Biochemist: The target is the protein NrdI: MDTQDTQRERELSAPEIPAETEEGSAALGAVVYFSSASENTSRFIKNCHLEKQGINVYRIPLRPKEPALNVDEPYILVVPTYGGGNPKKAVPVQVKKFLNDPANRAGIQGVIASGNTNFGEAFCAAGDMISAKCKVPFMYYFELMGTQQDREKVTRGVVDFFTRRKTAQANTAQS

The starting minibinder is: MTLDEAIEYLLEKYKGSLTPFEEGRLEKALMMAMKKLGKKELTKEELEEFVKKLIEKHPNSFKALKKQ

Every structure and binding outcome here is a computed prediction, not an assay result.

The first candidate puts valine in place of the binder's Gly24, which in helix 2 only grazes target Tyr140 and Lys153, and histidine in place of Ala64, which has no steady contact. Would that be expected to raise or lower binding?

Structural biologist: Raise it, most likely, so this becomes the parent, the design we build on. Val24 packs against both target residues, plausibly filling space glycine left empty, although the binder's salt bridges rearrange. His64 makes no steady contact, but this pair alone can't assign the credit.

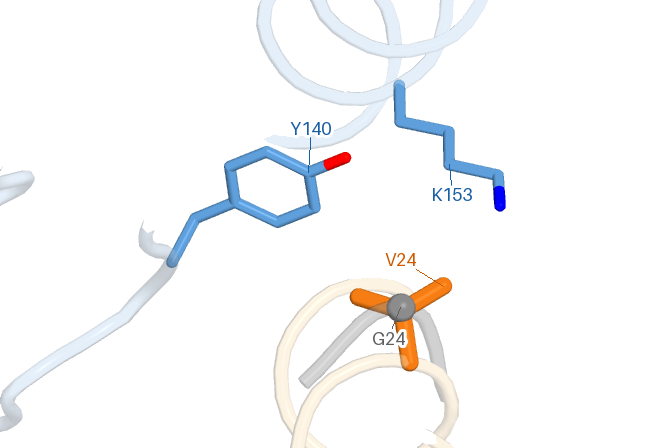
Valine in place of Gly24 beside Tyr140 and Lys153, with old side chains gray, new ones orange and target residues blue. Here and below, any dashes link polar atoms that lie close in one sampled model; the text follows the consensus of the predictions, so the two can differ.

Biochemist: The parent's Arg25 lies against target Phe138 through Tyr141 and hydrogen-bonds to the Phe138 backbone. Tell me whether glutamate in its place gains or loses predicted affinity.

Structural biologist: It loses heavily, and no reliable pose emerges. A short, negative side chain probably suits this largely aromatic strip poorly.

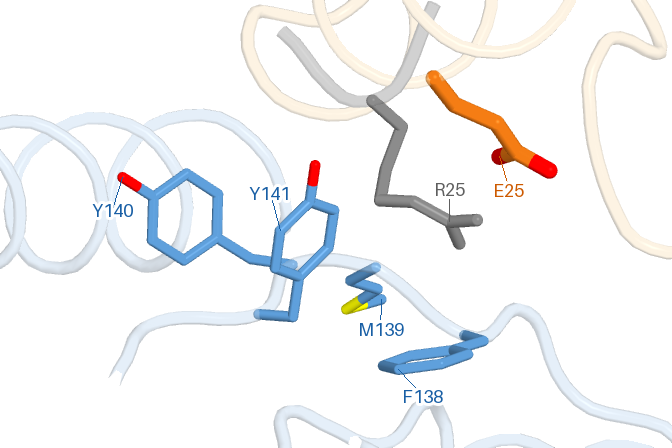
Glutamate in place of Arg25, with target Phe138, Met139, Tyr140 and Tyr141.

Biochemist: Is predicted binding preserved with phenylalanine in place of that same Arg25?

Structural biologist: No, it's reduced, and arginine stays. The ring packs on target Phe138 and Tyr141 but misses Met139 and Tyr140 and cannot make the hydrogen bond. In this parent, the packing apparently doesn't cover those losses.

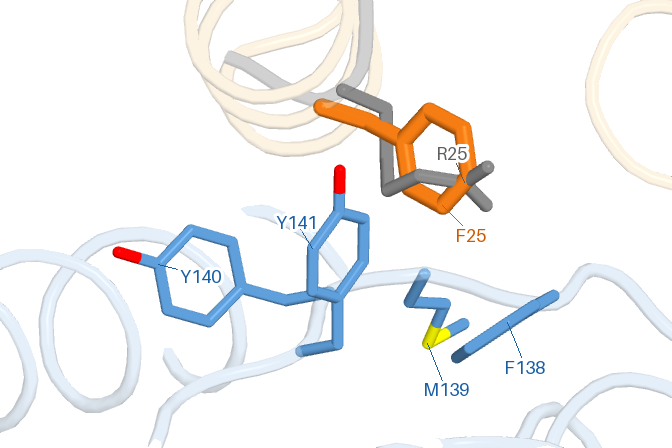
Phenylalanine in place of Arg25, with target Phe138 through Tyr141.

Biochemist: Next come serine in place of Ala29, which brushes target Tyr141, and tyrosine in place of Asn60, which from helix 4 touches target Lys135 and Val136 and hydrogen-bonds to the Ser131 backbone. Verdict?

Structural biologist: Beneficial in the prediction, and both are carried forward. Ser29 still only brushes Tyr141. Tyr60 gives up the hydrogen bond but keeps the packing, perhaps offering that loop a broader surface. Either mutation could be responsible.

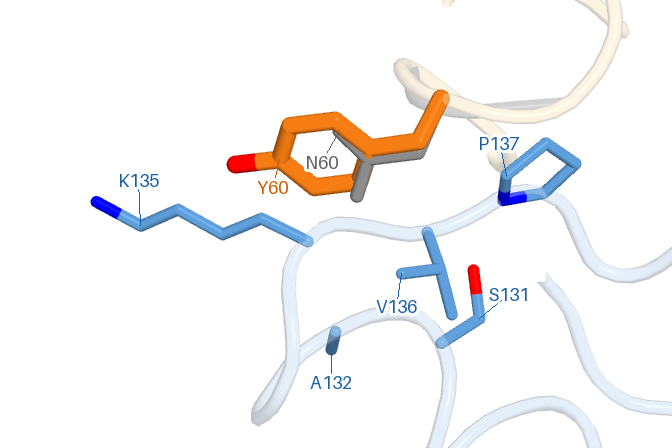
Tyrosine in place of Asn60, with target Ser131, Lys135, Val136 and Pro137.

Biochemist: Now phenylalanine in place of Arg25, still on the target's Phe138 strip, plus arginine in place of Lys28, which packs on target Tyr140 and Tyr141 and hydrogen-bonds to the latter. Should binding rise or fall?

Structural biologist: Neither; it would likely be about unchanged, so the parent stands. Phe25 moves to target Pro137, while Arg28 reaches the Phe123 backbone and forms a salt bridge with Asp128. The binder's Met32 and His58 lose contacts, so gains and losses may cancel.

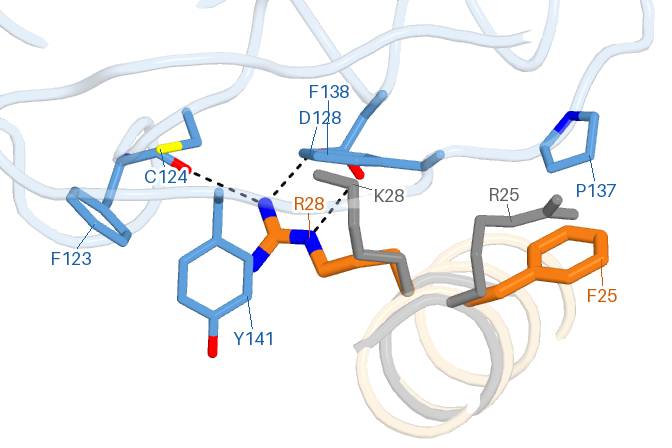
Arginine in place of Lys28 and phenylalanine in place of Arg25, old binder overlaid on the new pose, with target Phe123, Asp128, Pro137 and Tyr141.

Biochemist: Tell me how predicted affinity responds to isoleucine in place of Tyr60, which rests on target Lys135 and Val136.

Structural biologist: It drops sharply. Ile60 finds no steady contact and the binder shifts. Hydrophobicity alone evidently isn't enough; a side chain that branches so near the backbone may fit this loop badly.

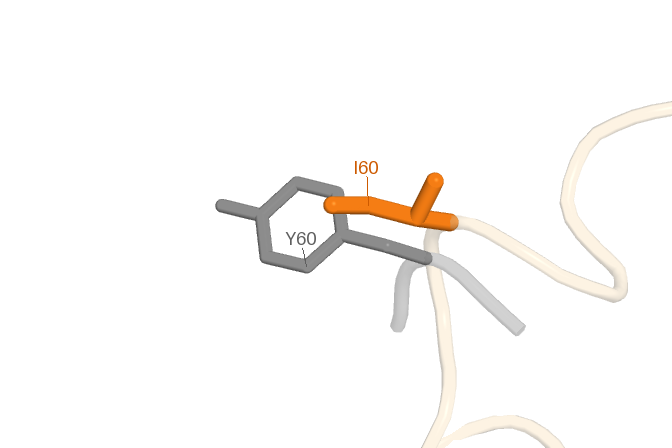
Isoleucine in place of Tyr60, with the old binder overlaid on the new pose.

Biochemist: Take phenylalanine alone in place of Arg25, on the same target strip, now that the parent has Ser29 and Tyr60. Is predicted binding preserved?

Structural biologist: Preserved and improved, giving a new parent. Phe25 covers target Phe138, Met139 and Tyr141, and the binder's Ser29 now hydrogen-bonds to Tyr141. This mutation hurt earlier, so its value seems to depend on Ser29, Tyr60 or both, perhaps through how the helix sits.

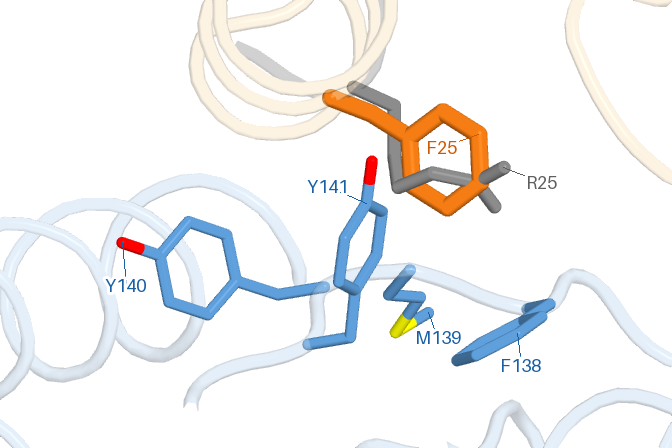
Phenylalanine in place of Arg25, beside target Phe138, Met139, Tyr140 and Tyr141.

Biochemist: Verdict on arginine in place of Thr19, a loop residue touching target Arg164, together with lysine in place of Phe25, the ring over target Phe138, Met139 and Tyr141?

Structural biologist: Strongly detrimental, as modelled. Arg19 brings a positive charge close to Arg164. Lys25 hydrogen-bonds to the Phe138 backbone but leaves Met139. Repulsion and thinner packing could both contribute.

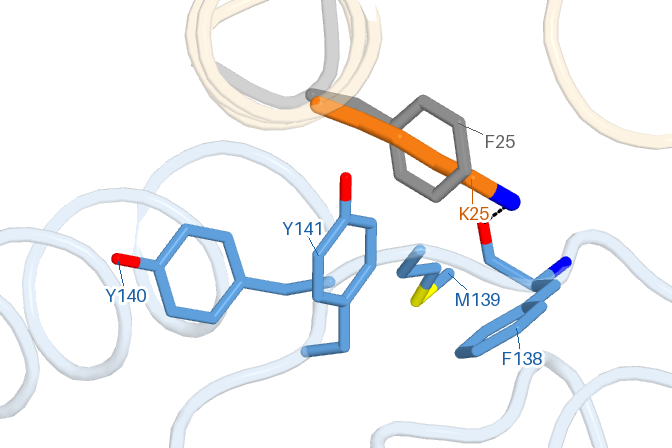
Lysine in place of Phe25, with target Phe138 through Tyr141.

Biochemist: Would binding be expected to rise or fall with valine in place of Ser29, which hydrogen-bonds to target Tyr141, and aspartate in place of Ser61, which lightly touches target Pro137 and Phe138?

Structural biologist: Fall steeply, most likely. Val29 has no hydroxyl and scarcely meets Tyr141. Asp61 packs on Pro137 and Phe138 and bonds to the Phe138 backbone, but a charge in such nonpolar surroundings may be costly. The binder's Phe25 also loses target Met139.

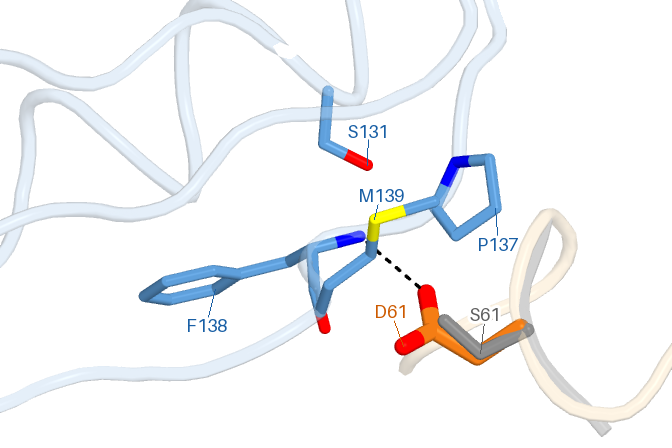
Aspartate in place of Ser61, with target Ser131, Pro137, Phe138 and Met139.

Biochemist: The binder's Phe21 nestles among target Ile112, Met139, Tyr140, Val154, Gly157 and Val158. Tell me whether tyrosine in its place, with arginine in place of Tyr60 on the target's Lys135 loop, gains or loses predicted affinity.

Structural biologist: It loses a great deal. Tyr21 moves toward target Pro137 and Phe161, suggesting the hydrophobic pocket has no room for a hydroxyl. Arg60 touches only Lys135, itself positive. Their separate costs are unknown.

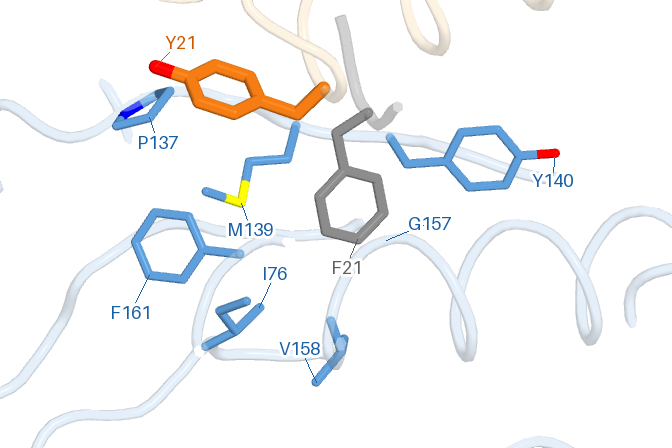
Tyrosine in place of Phe21, with target Pro137, Met139, Tyr140, Val158 and Phe161.

Biochemist: This candidate has asparagine in place of Thr19, next to target Arg164, isoleucine in place of Leu26, and glycine in place of Lys63. Those last two have no steady target contact. Is predicted binding preserved?

Structural biologist: Preserved and improved, and all three pass into the parent. Asn19 packs on Arg164 as threonine did, while Ile26 and Gly63 stay off the interface. The contacts don't explain the gain.

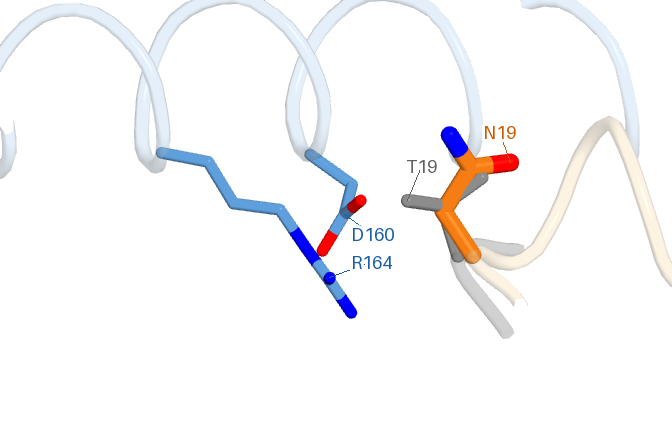
Asparagine in place of Thr19, with target Asp160 and Arg164.

Biochemist: Verdict on histidine in place of Leu18, which skims target Arg164, and phenylalanine in place of Val24, which packs on target Tyr140 and Lys153?

Structural biologist: Detrimental, by prediction. The His18 backbone bonds to Arg164 and Phe24 keeps valine's partners, but the binder's Lys28 loses its bond to the target's Tyr141 backbone. The larger ring may nudge the helix, though histidine could share the blame.

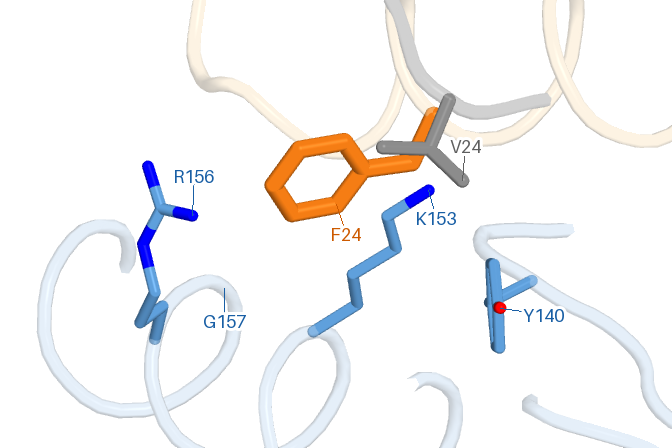
Phenylalanine in place of Val24, with target Tyr140, Lys153, Arg156 and Gly157.

Biochemist: The parent's Lys28 lies along target Tyr140 and Tyr141 and forms a salt bridge with Asp150, while its Met32 packs on target Phe123 and Tyr141. Should histidine in place of Lys28 and phenylalanine in place of Met32 raise or lower binding?

Structural biologist: Lower it greatly, in all likelihood. Both keep their packing partners, but His28, shorter and mostly neutral, loses the salt bridge. The stiff Phe32 may also fit less well than flexible methionine.

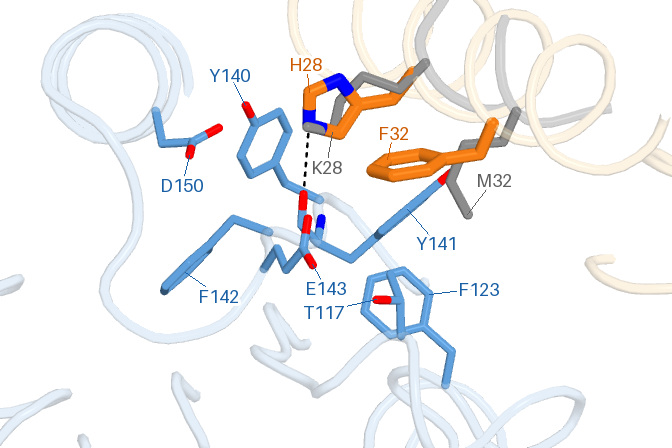
Histidine in place of Lys28 and phenylalanine in place of Met32, with target Phe123, Tyr140, Tyr141 and Asp150.

Biochemist: Tell me what happens to predicted affinity with aspartate in place of Pro20, which rests on target Asp160, and glycine in place of Val24, against target Tyr140 and Lys153.

Structural biologist: It falls. Asp20 forms a salt bridge with target Arg156 but sits near the like-charged Asp160, a possible trade-off. Gly24 gives up nearly all of valine's packing.

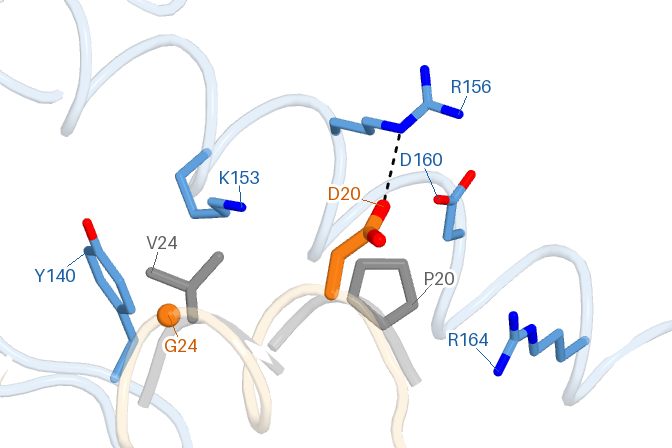
Aspartate in place of Pro20 and glycine in place of Val24, with target Tyr140, Lys153, Arg156 and Asp160.

Biochemist: Consider arginine in place of Phe25, on the target's aromatic strip; asparagine in place of His58, which grazes target Asp128 and Phe138; and tyrosine in place of Ser61, now hydrogen-bonded to the target's Phe138 backbone. Is predicted binding preserved?

Structural biologist: No, it's greatly reduced, and the pose shifts. Arg25 touches only target Pro137, Asn58 has no steady partner, and Tyr61 lands on target Pro137, Met139 and Phe161. Its ring may be too big for serine's site.

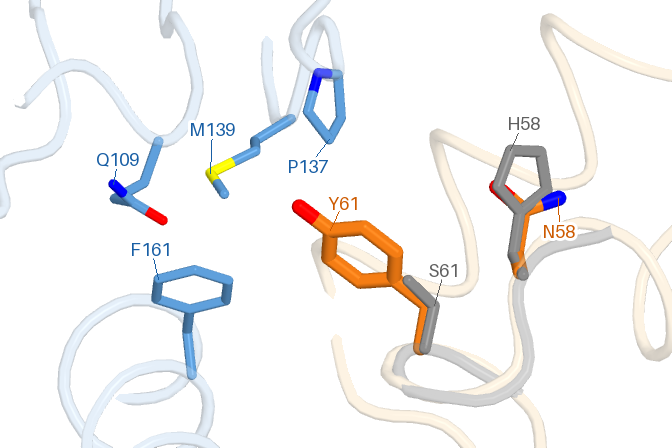
Tyrosine in place of Ser61 and asparagine in place of His58, old binder overlaid on the new pose, with target Pro137, Met139 and Phe161.

Biochemist: And the verdict on just asparagine in place of His58 and tyrosine in place of Ser61, both near target Phe138, keeping Phe25?

Structural biologist: Again severely detrimental in the prediction. The binder shifts, Tyr61 finds the same patch, and Phe25 comes off target Phe138. So this pair suffices without Arg25. I suspect tyrosine's bulk, but Asn58 isn't ruled out.

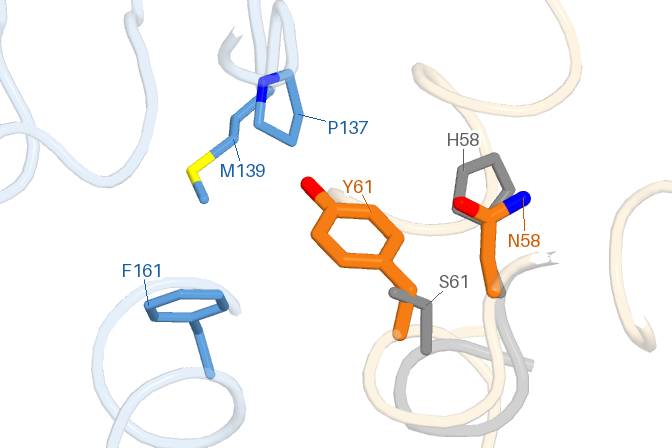
Tyrosine in place of Ser61 and asparagine in place of His58, old binder overlaid on the new pose, beside target Pro137, Met139 and Phe161.

Biochemist: Now valine in place of Phe25 and serine in place of Lys28, both of which pack on target Tyr141 and its neighbors, plus tryptophan in place of Lys36, which has no steady contact. Higher or lower expected binding?

Structural biologist: Far lower, with no trustworthy pose. Shortening two central side chains probably strips away packing and the salt bridge to target Asp150. Tryptophan's part can't be separated.

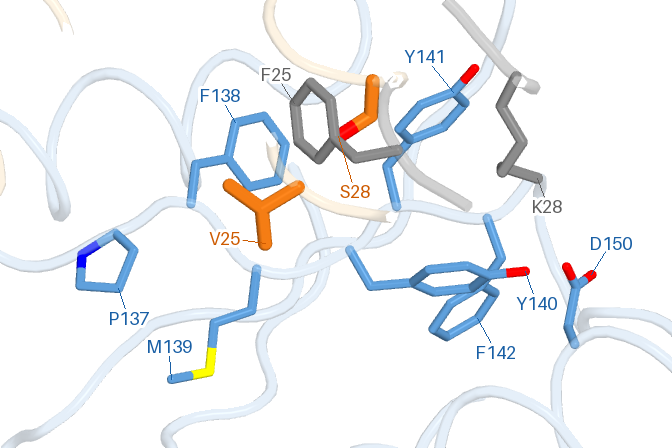
Valine in place of Phe25 and serine in place of Lys28, with target Phe138, Tyr140, Tyr141 and Asp150.

Biochemist: Tell me whether glycine alone in place of Val24, against target Tyr140 and Lys153, gains or loses predicted affinity.

Structural biologist: It loses affinity. Gly24 hardly reaches Tyr140 and leaves Lys153. This isolates valine's contribution, probably packing plus a steadier helix than glycine allows.

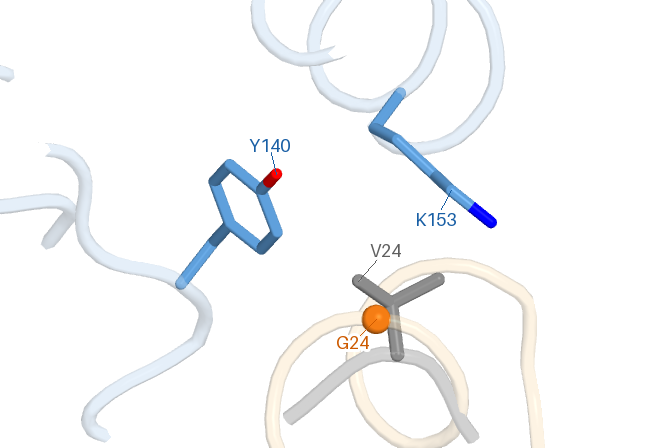
Glycine in place of Val24, with target Tyr140 and Lys153.

Biochemist: Which design comes out best overall?

Structural biologist: The parent that took on Asn19, Ile26 and Gly63, while keeping Val24, Phe25, Ser29, Tyr60 and His64. It has a confidently modelled interface and is predicted to bind far better than the start.

Its sequence is: MTLDEAIEYLLEKYKGSLNPFEEVFIEKSLMMAMKKLGKKELTKEELEEFVKKLIEKHPYSFGHLKKQ

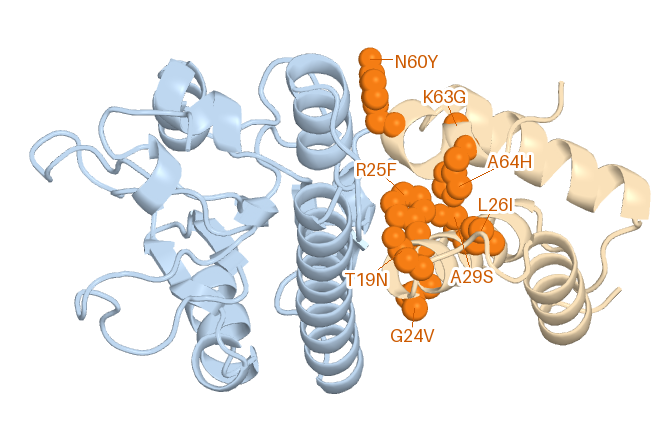
The final complex, target pale blue and binder pale orange, with side chains that differ from the start as orange spheres.

Biochemist: So what does this target want from a binder?

Structural biologist: The predictions favor a helix presenting a mostly hydrophobic face to the target's Phe138 through Tyr141. On the binder, that means Phe21 in the pocket by target Val154 and Val158, a compact Val24 against Tyr140 and Lys153, and Phe25 across the strip, though that ring helped only with Ser29 and Tyr60 present. A long, positive Lys28 reaches target Asp150, the small Ser29 hydrogen-bonds to Tyr141, and flexible Met32 meets Phe123. From helix 4, aromatic Tyr60 covers target Lys135 and Val136, while the small Ser61 bonds to the Phe138 backbone.

The clearest things to avoid are glycine at binder position 24, glutamate at 25 and isoleucine at 60. More tentatively, since they came in combinations, the predictions disfavor positive charge at 19, a hydroxyl on the ring at 21, shorter side chains at 28, and bulk or negative charge at 61.